A protein surface that mixes greasy side chains with charged ones poses a double problem: a binder must cover the first without stripping water from the second and leaving them unpaired. Large ribosomal subunit protein uL22 offers such a site, with methionine and aromatic rings on a helix bordered by basic and acidic loops.

The target sequence is: MSKVLIVAKGMGLKSTPSKLNLVADLIRGKDVSVAMMYLKFCRKKSAGYISKVLKSAVANAQANYNIDLDNLYVKEVLVGKSFSLRRIHARARGKACRVYKHYGNVIIKLFERI

The binder is a nanobody, which starts as: QVQLVESGGGLVQAGGSLRLSCAASGFLSSNNLFHWYRQAPGKEREWVAAILTGDGLTHYADSVKGRFTISRDNAKNTVYLQMNSLKPEDTAVYYCNVVVRREDGGLDDYWGQGTQVTVSS

Backbone model:
Amino acid sequence: MSKVLIVAKGMGLKSTPSKLNLVADLIRGKDVSVAMMYLKFCRKKSAGYISKVLKSAVANAQANYNIDLDNLYVKEVLVGKSFSLRRIHARARGKACRVYKHYGNVIIKLFERI
Amino acid sequence: QVQLVESGGGLVQAGGSLRLSCAASGFLSSNNLFHWYRQAPGKEREWVAAILTGDGLTHYADSVKGRFTISRDNAKNTVYLQMNSLKPEDTAVYYCNVVVRREDGGLDDYWGQGTQVTVSS
Repeated sequence: MSKVLIVAKGMGLKSTPSKLNLVADLIRGKDVSVAMMYLKFCRKKSAGYISKVLKSAVANAQANYNIDLDNLYVKEVLVGKSFSLRRIHARARGKACRVYKHYGNVIIKLFERI
Repeated sequence: QVQLVESGGGLVQAGGSLRLSCAASGFLSSNNLFHWYRQAPGKEREWVAAILTGDGLTHYADSVKGRFTISRDNAKNTVYLQMNSLKPEDTAVYYCNVVVRREDGGLDDYWGQGTQVTVSS
């Protein structure tokens, strides 16, 4: 028997990979419905990003394979660095300081339970 | 700190019913995420049901849908699992789990000691 694998990606998310991974740990290995409850319960900014990616994966599973939400579980959540943007903020008398903006990637893989 | 005490387990005939309770004490928020898990001998721990106590939102494993109902009594900080139409395969130690928010925005979880449910044929 072959399990159906559903993949969704969130690229260039405005959150550090470390912050993204803390939230990703909450959902690894969980049924999708349980994962969604964890993400709804978690108030971190990264939970919103990961929730959107998870919902995209679920929508793909339902649209392309007619799989019920209750039959999906989170097999893997891969978190990686995307890029960082250096911003320069002007200060009094022409001084500037650097501000780094960090972006991360998330890949969510779902399997159907048999 | 949060402490959980399960109760209501026991021996019951197939087709019978039991109601498990999970009484929580300690520092809880207005909305908490409770789970019931179970573990049969020689098997991995299996998720059974979940509830968000503030919202009343629930979800169930496929194996128990239509037979089990999770509910809450927020005044008593207690979550219940009503188990109907019990089958021998429901035999397990049932554990209560609660997930709470820390002040730093992280999540902590706490587990009860478990209560044995035995369903005879």

Residues are numbered sequentially along each chain, not by an antibody scheme. All structures and binding outcomes here are computer predictions, not measurements.

The first mutant is Leu33→Val + His59→Ile. In the binder's CDR1, Leu33 lies against target Met37, Tyr38 and Phe41, while His59 of CDR2 hydrogen-bonds to target Ser33. The pair is computed to be strongly unfavorable, and no reliable binding geometry emerges. Shortening a hydrophobic contact and removing a hydrogen bond could both contribute. The starting design is retained.

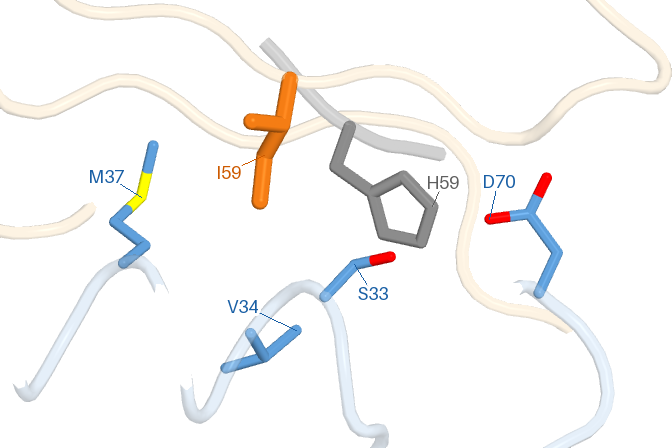
His59→Ile is shown near target Ser33, Val34, Met37 and Asp70, with the old side chain gray, the new one orange and target residues blue. Each close-up shows one of several predicted models, with close polar atoms joined by dashes; the text counts only contacts that most of the models share.

Leu33→Phe + His35→Leu alters the same leucine and a CDR1 histidine that rests on target Tyr38. This mutant is computed to be strongly favorable and becomes the best design so far. Phe33 meets the same three target residues as the leucine did, whereas Leu35 only grazes target Val34. The larger ring may fill the hydrophobic patch better, or removing a polar histidine may make burial cheaper; the two effects are not separated.

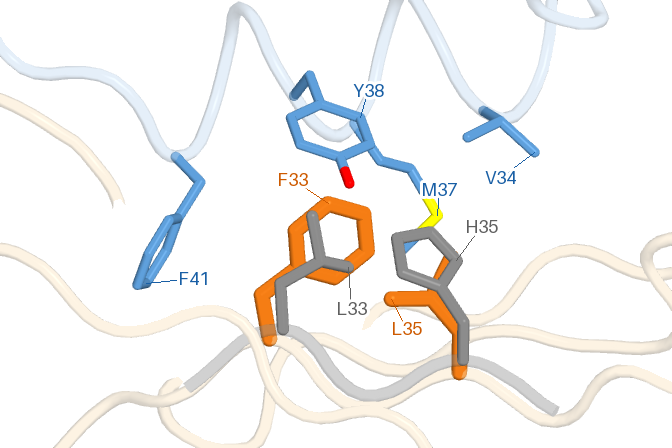
Leu33→Phe + His35→Leu is shown with target Val34, Met37, Tyr38 and Phe41.

With both replacements carried forward, Leu52→Tyr changes a CDR2 residue that contacts target Met37, Lys40 and Phe41. It is computed to be highly unfavorable. The complex has no dependable arrangement, perhaps because a rigid phenol cannot fit where leucine does.

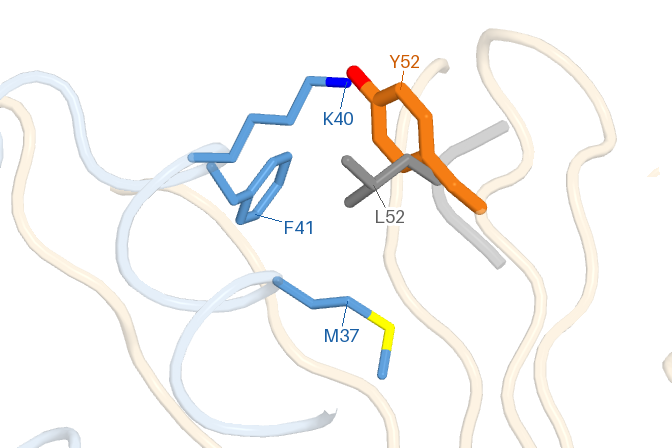
Leu52→Tyr is shown beside target Met37, Lys40 and Phe41.

Also in CDR2, Leu57→Lys replaces a side chain that leans on target Lys40. The computed effect is about neutral, and the replacement is not kept. The new lysine sits near the like charge of Lys40, while contacts appear elsewhere, including a backbone hydrogen bond between binder Asp104 and target Lys44. Water may screen the repulsion.

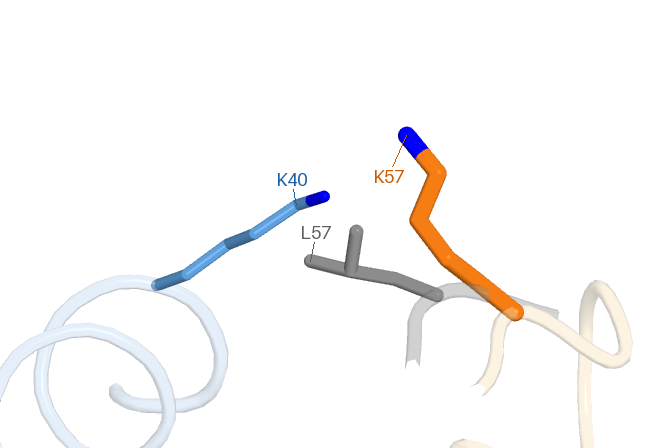
Leu57→Lys is shown next to target Lys40.

Asp55→Trp + Arg101→Lys involves two binder loops. Asp55 in CDR2 just brushes target Lys40. Arg101 in CDR3 hydrogen-bonds to the backbone of target Phe41 and lies against both that residue and, despite their shared charge, target Arg43. The mutant is computed to be unfavorable. Trp55 gains contact with Lys40, and Lys101 keeps the hydrogen bond but no longer rests on Arg43. Lysine may retain the repulsion without arginine's broad contact surface, although the tryptophan could also be responsible.

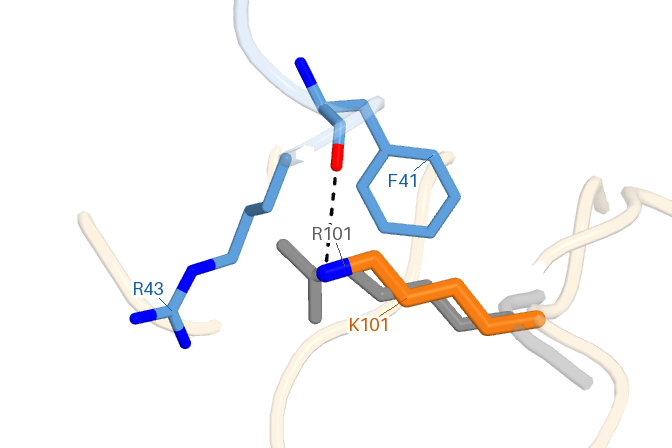
Arg101→Lys is shown with target Phe41 and Arg43.

In Phe33→Met + Asp109→Phe, the ring against target Met37, Tyr38 and Phe41 is replaced along with a CDR3 aspartate that scarcely reaches Tyr38. The combination is computed to be unfavorable. Met33 keeps all three partners and Phe109 settles on target Leu26 and Tyr38. Binder Tyr37 gains a hydrogen bond to Tyr38, while binder Leu57 leaves Lys40. These contacts do not readily explain the loss.

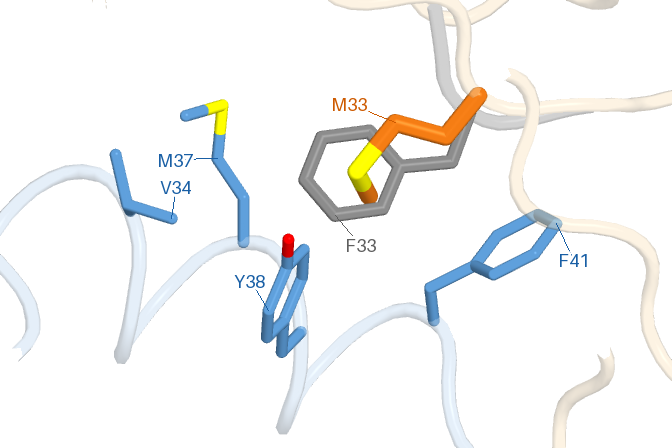
Phe33→Met is shown among target Val34, Met37, Tyr38 and Phe41.

Phe33→Met + Val99→Gly couples the same methionine with removal of a CDR3 side chain that touches target Tyr38 and Phe41. Here the change is computed to be strongly unfavorable, with no trustworthy placement of the binder. Glycine probably leaves a cavity beside the rings and may loosen the loop.

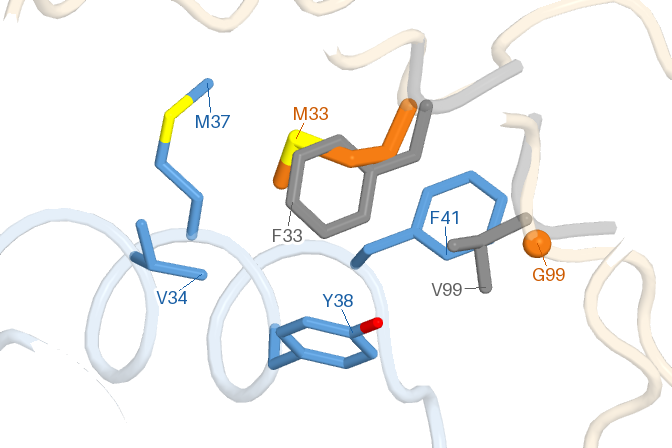
Phe33→Met + Val99→Gly is laid onto the earlier design's pose, with target Val34, Met37, Tyr38 and Phe41.

Leu107→Tyr + Asp109→Val stays within CDR3, where Leu107 contacts target Leu26, Tyr38 and Phe41, and Asp109 skims Tyr38. This pair is computed to be unfavorable. Tyr107 keeps Leu26 and Phe41 but trades Tyr38 for target Cys42, and Val109 finds no lasting partner. Poorer coverage of Tyr38 may outweigh the contacts gained elsewhere.

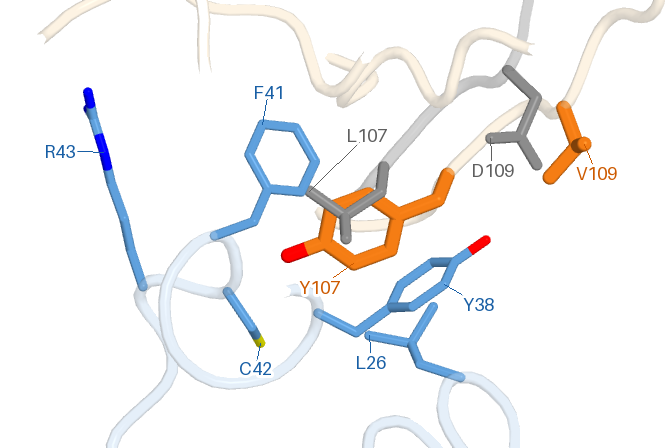
Leu107→Tyr + Asp109→Val is shown with target Leu26, Tyr38, Phe41, Cys42 and Arg43.

Asn32→Ser shortens a CDR1 residue in glancing contact with target Phe41. Predicted binding is essentially unchanged, so asparagine stays. Serine touches the ring just as lightly, which suggests a peripheral position.

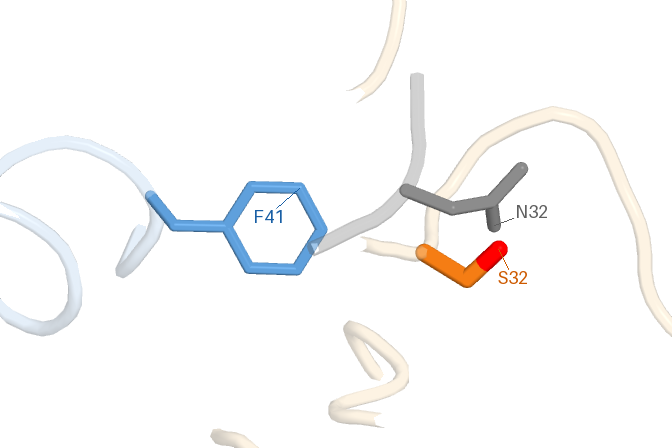
Asn32→Ser is shown beside target Phe41.

Phe33→Asp puts a carboxylate in place of the ring that meets target Met37, Tyr38 and Phe41. The replacement is computed to be very unfavorable and yields no convincing complex. Burying a charge among these uncharged side chains would cost its hydration with little in return.

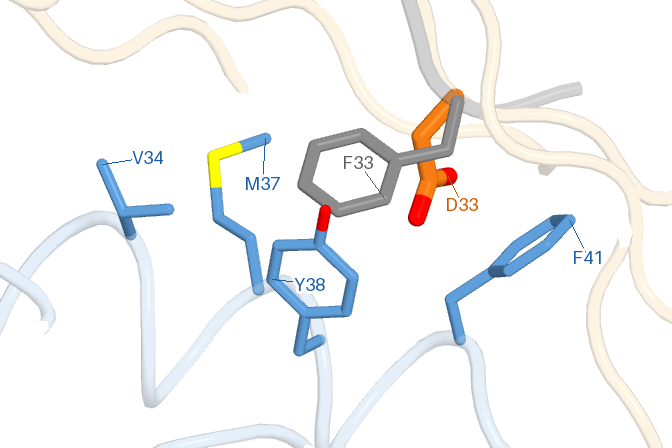
Phe33→Asp is laid onto the earlier design's pose, with target Val34, Met37, Tyr38 and Phe41.

Phe33→Met, made alone, changes the side chain facing that same trio. It is computed to be roughly neutral, and phenylalanine is retained. Methionine reaches all three residues, so an aromatic ring appears dispensable. The result also points to Asp109→Phe and Val99→Gly as the likelier liabilities in the earlier methionine mutants.

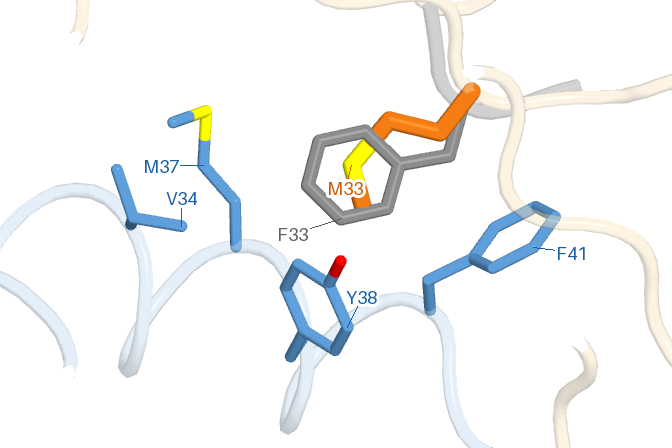
The single replacement Phe33→Met is shown with target Val34, Met37, Tyr38 and Phe41.

Phe33→Val + Val100→Met again replaces the ring on that patch, together with a CDR3 valine that hardly meets target Phe41. The outcome is computed to be strongly unfavorable, and the binding geometry is uncertain. Both mutants with Val33 fare badly, consistent with a short, branched side chain failing to span the patch, though neither tests it alone.

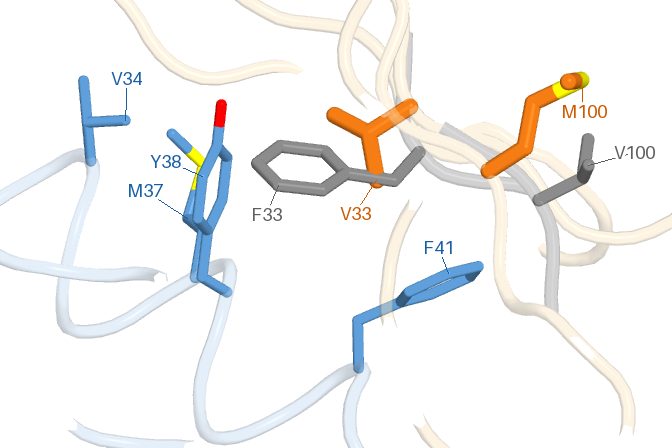
Phe33→Val + Val100→Met is shown near target Val34, Met37, Tyr38 and Phe41.

Val99→Ile + Arg101→Gln enlarges the valine on target Tyr38 and Phe41 and replaces the arginine bonded to the Phe41 backbone. Together they are computed to be highly unfavorable. Ile99 keeps both aromatic partners and Gln101 still lies against Phe41 and Arg43, but the hydrogen bond is gone. Its loss is a plausible cause, as is crowding by isoleucine.

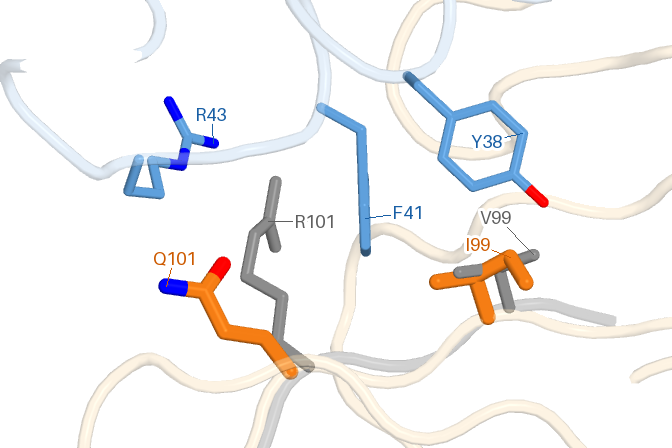
Val99→Ile + Arg101→Gln is shown with target Tyr38, Phe41 and Arg43.

Ile51→Tyr + Leu107→Met changes a CDR2 residue in marginal contact with target Met37, and the leucine on target Leu26, Tyr38 and Phe41. This mutant is computed to be strongly unfavorable. Tyr51 makes no persistent target contact, Met107 exchanges Tyr38 for Cys42, and binder Val99 loses Phe41. Packing around the target's rings seems to suffer, and the bulky tyrosine may also disturb the nanobody itself.

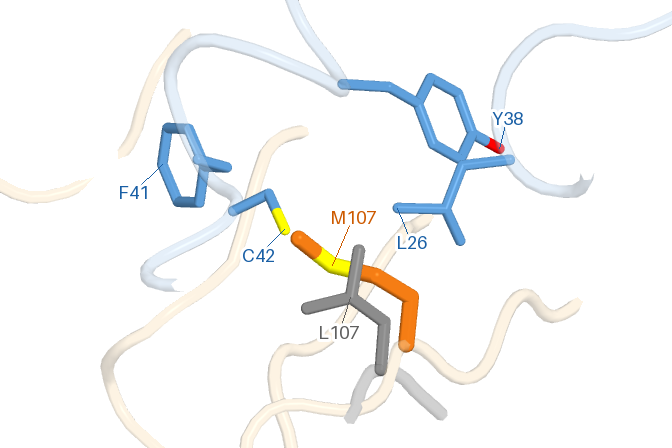
Leu107→Met is shown with target Leu26, Tyr38, Phe41 and Cys42.

Ala50→Tyr enlarges a CDR2 residue whose methyl group touches target Met37. It is computed to be strongly favorable and joins Phe33 and Leu35 in the best design so far. Tyr50 covers target Val34 as well as Met37. Binder Leu35 now rests against Val34, and His59 hydrogen-bonds to target Ser33 and Asp70, although a few other contacts lapse. The ring probably occupies space that alanine leaves empty.

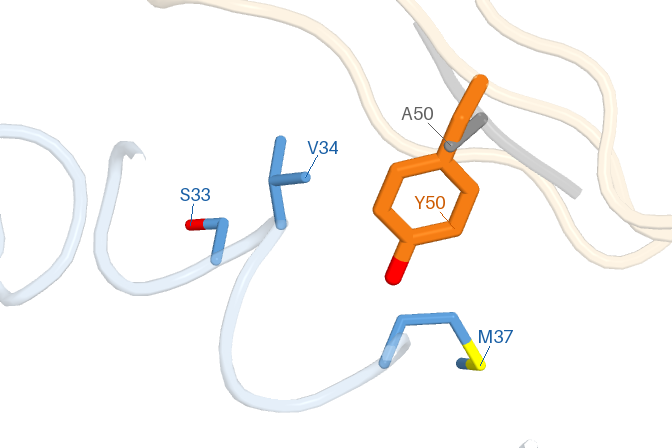
Ala50→Tyr is shown beside target Ser33, Val34 and Met37.

On this background, Arg101→Glu reverses the charge of the residue that bonds to the target's Phe41 backbone and lies beside Arg43. The reversal is computed to be strongly unfavorable. Glu101 forms a salt bridge with Arg43 but cannot donate the hydrogen bond and loses contact with Phe41. Binder Asp104, Gly105 and Asp109 also lose interactions with target Lys44, Arg43 and Tyr38, respectively. One ion pair apparently cannot make up for an arginine that helps position the loop.

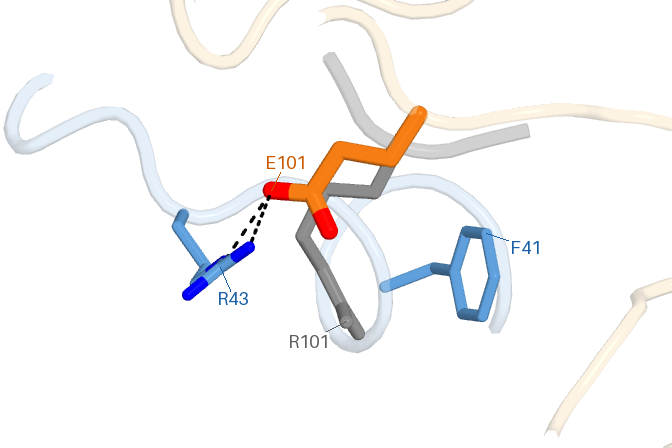
Arg101→Glu is shown with target Phe41 and Arg43.

The best design overall carries Leu33→Phe + His35→Leu + Ala50→Tyr. It is computed to be far more favorable than the start, with a confidently modelled interface.

Its sequence is: QVQLVESGGGLVQAGGSLRLSCAASGFLSSNNFFLWYRQAPGKEREWVAYILTGDGLTHYADSVKGRFTISRDNAKNTVYLQMNSLKPEDTAVYYCNVVVRREDGGLDDYWGQGTQVTVSS

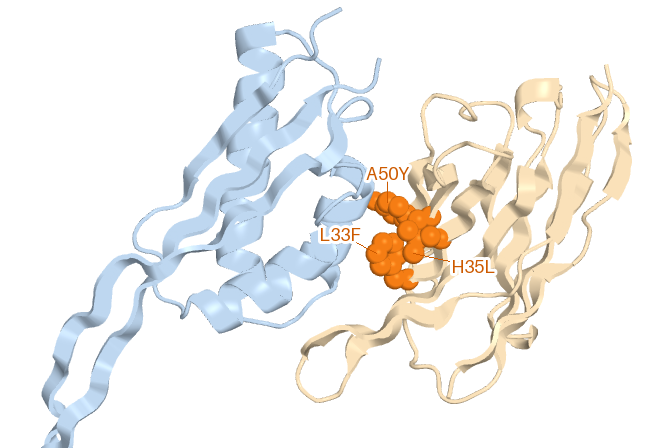
The whole final complex is shown with the target pale blue, the binder pale orange and the side chains that differ from the start as orange spheres.

The predictions favor close hydrophobic coverage of target Val34, Met37, Tyr38 and Phe41. On the binder, that means a large nonpolar side chain at 33, phenylalanine or methionine, accompanied by leucine at 35 and tyrosine at 50. Leu52, Val99 and Leu107 complete the cover and are best left as they are, though the last two are changed only in pairs. Around them, the favored design holds target Ser33 and Asp70 through His59, Asp70 through Lys65, Lys44 through Asp104, Tyr38 through Asp109, and the Phe41 backbone through Arg101. Binder positions 32 and 57 tolerate the replacements tried.

The predictions argue against aspartate and probably valine at 33, tyrosine at 52, and probably glycine at 99 and hydrophobic residues at 109. They also discourage giving up Arg101 simply to pair charges with target Arg43.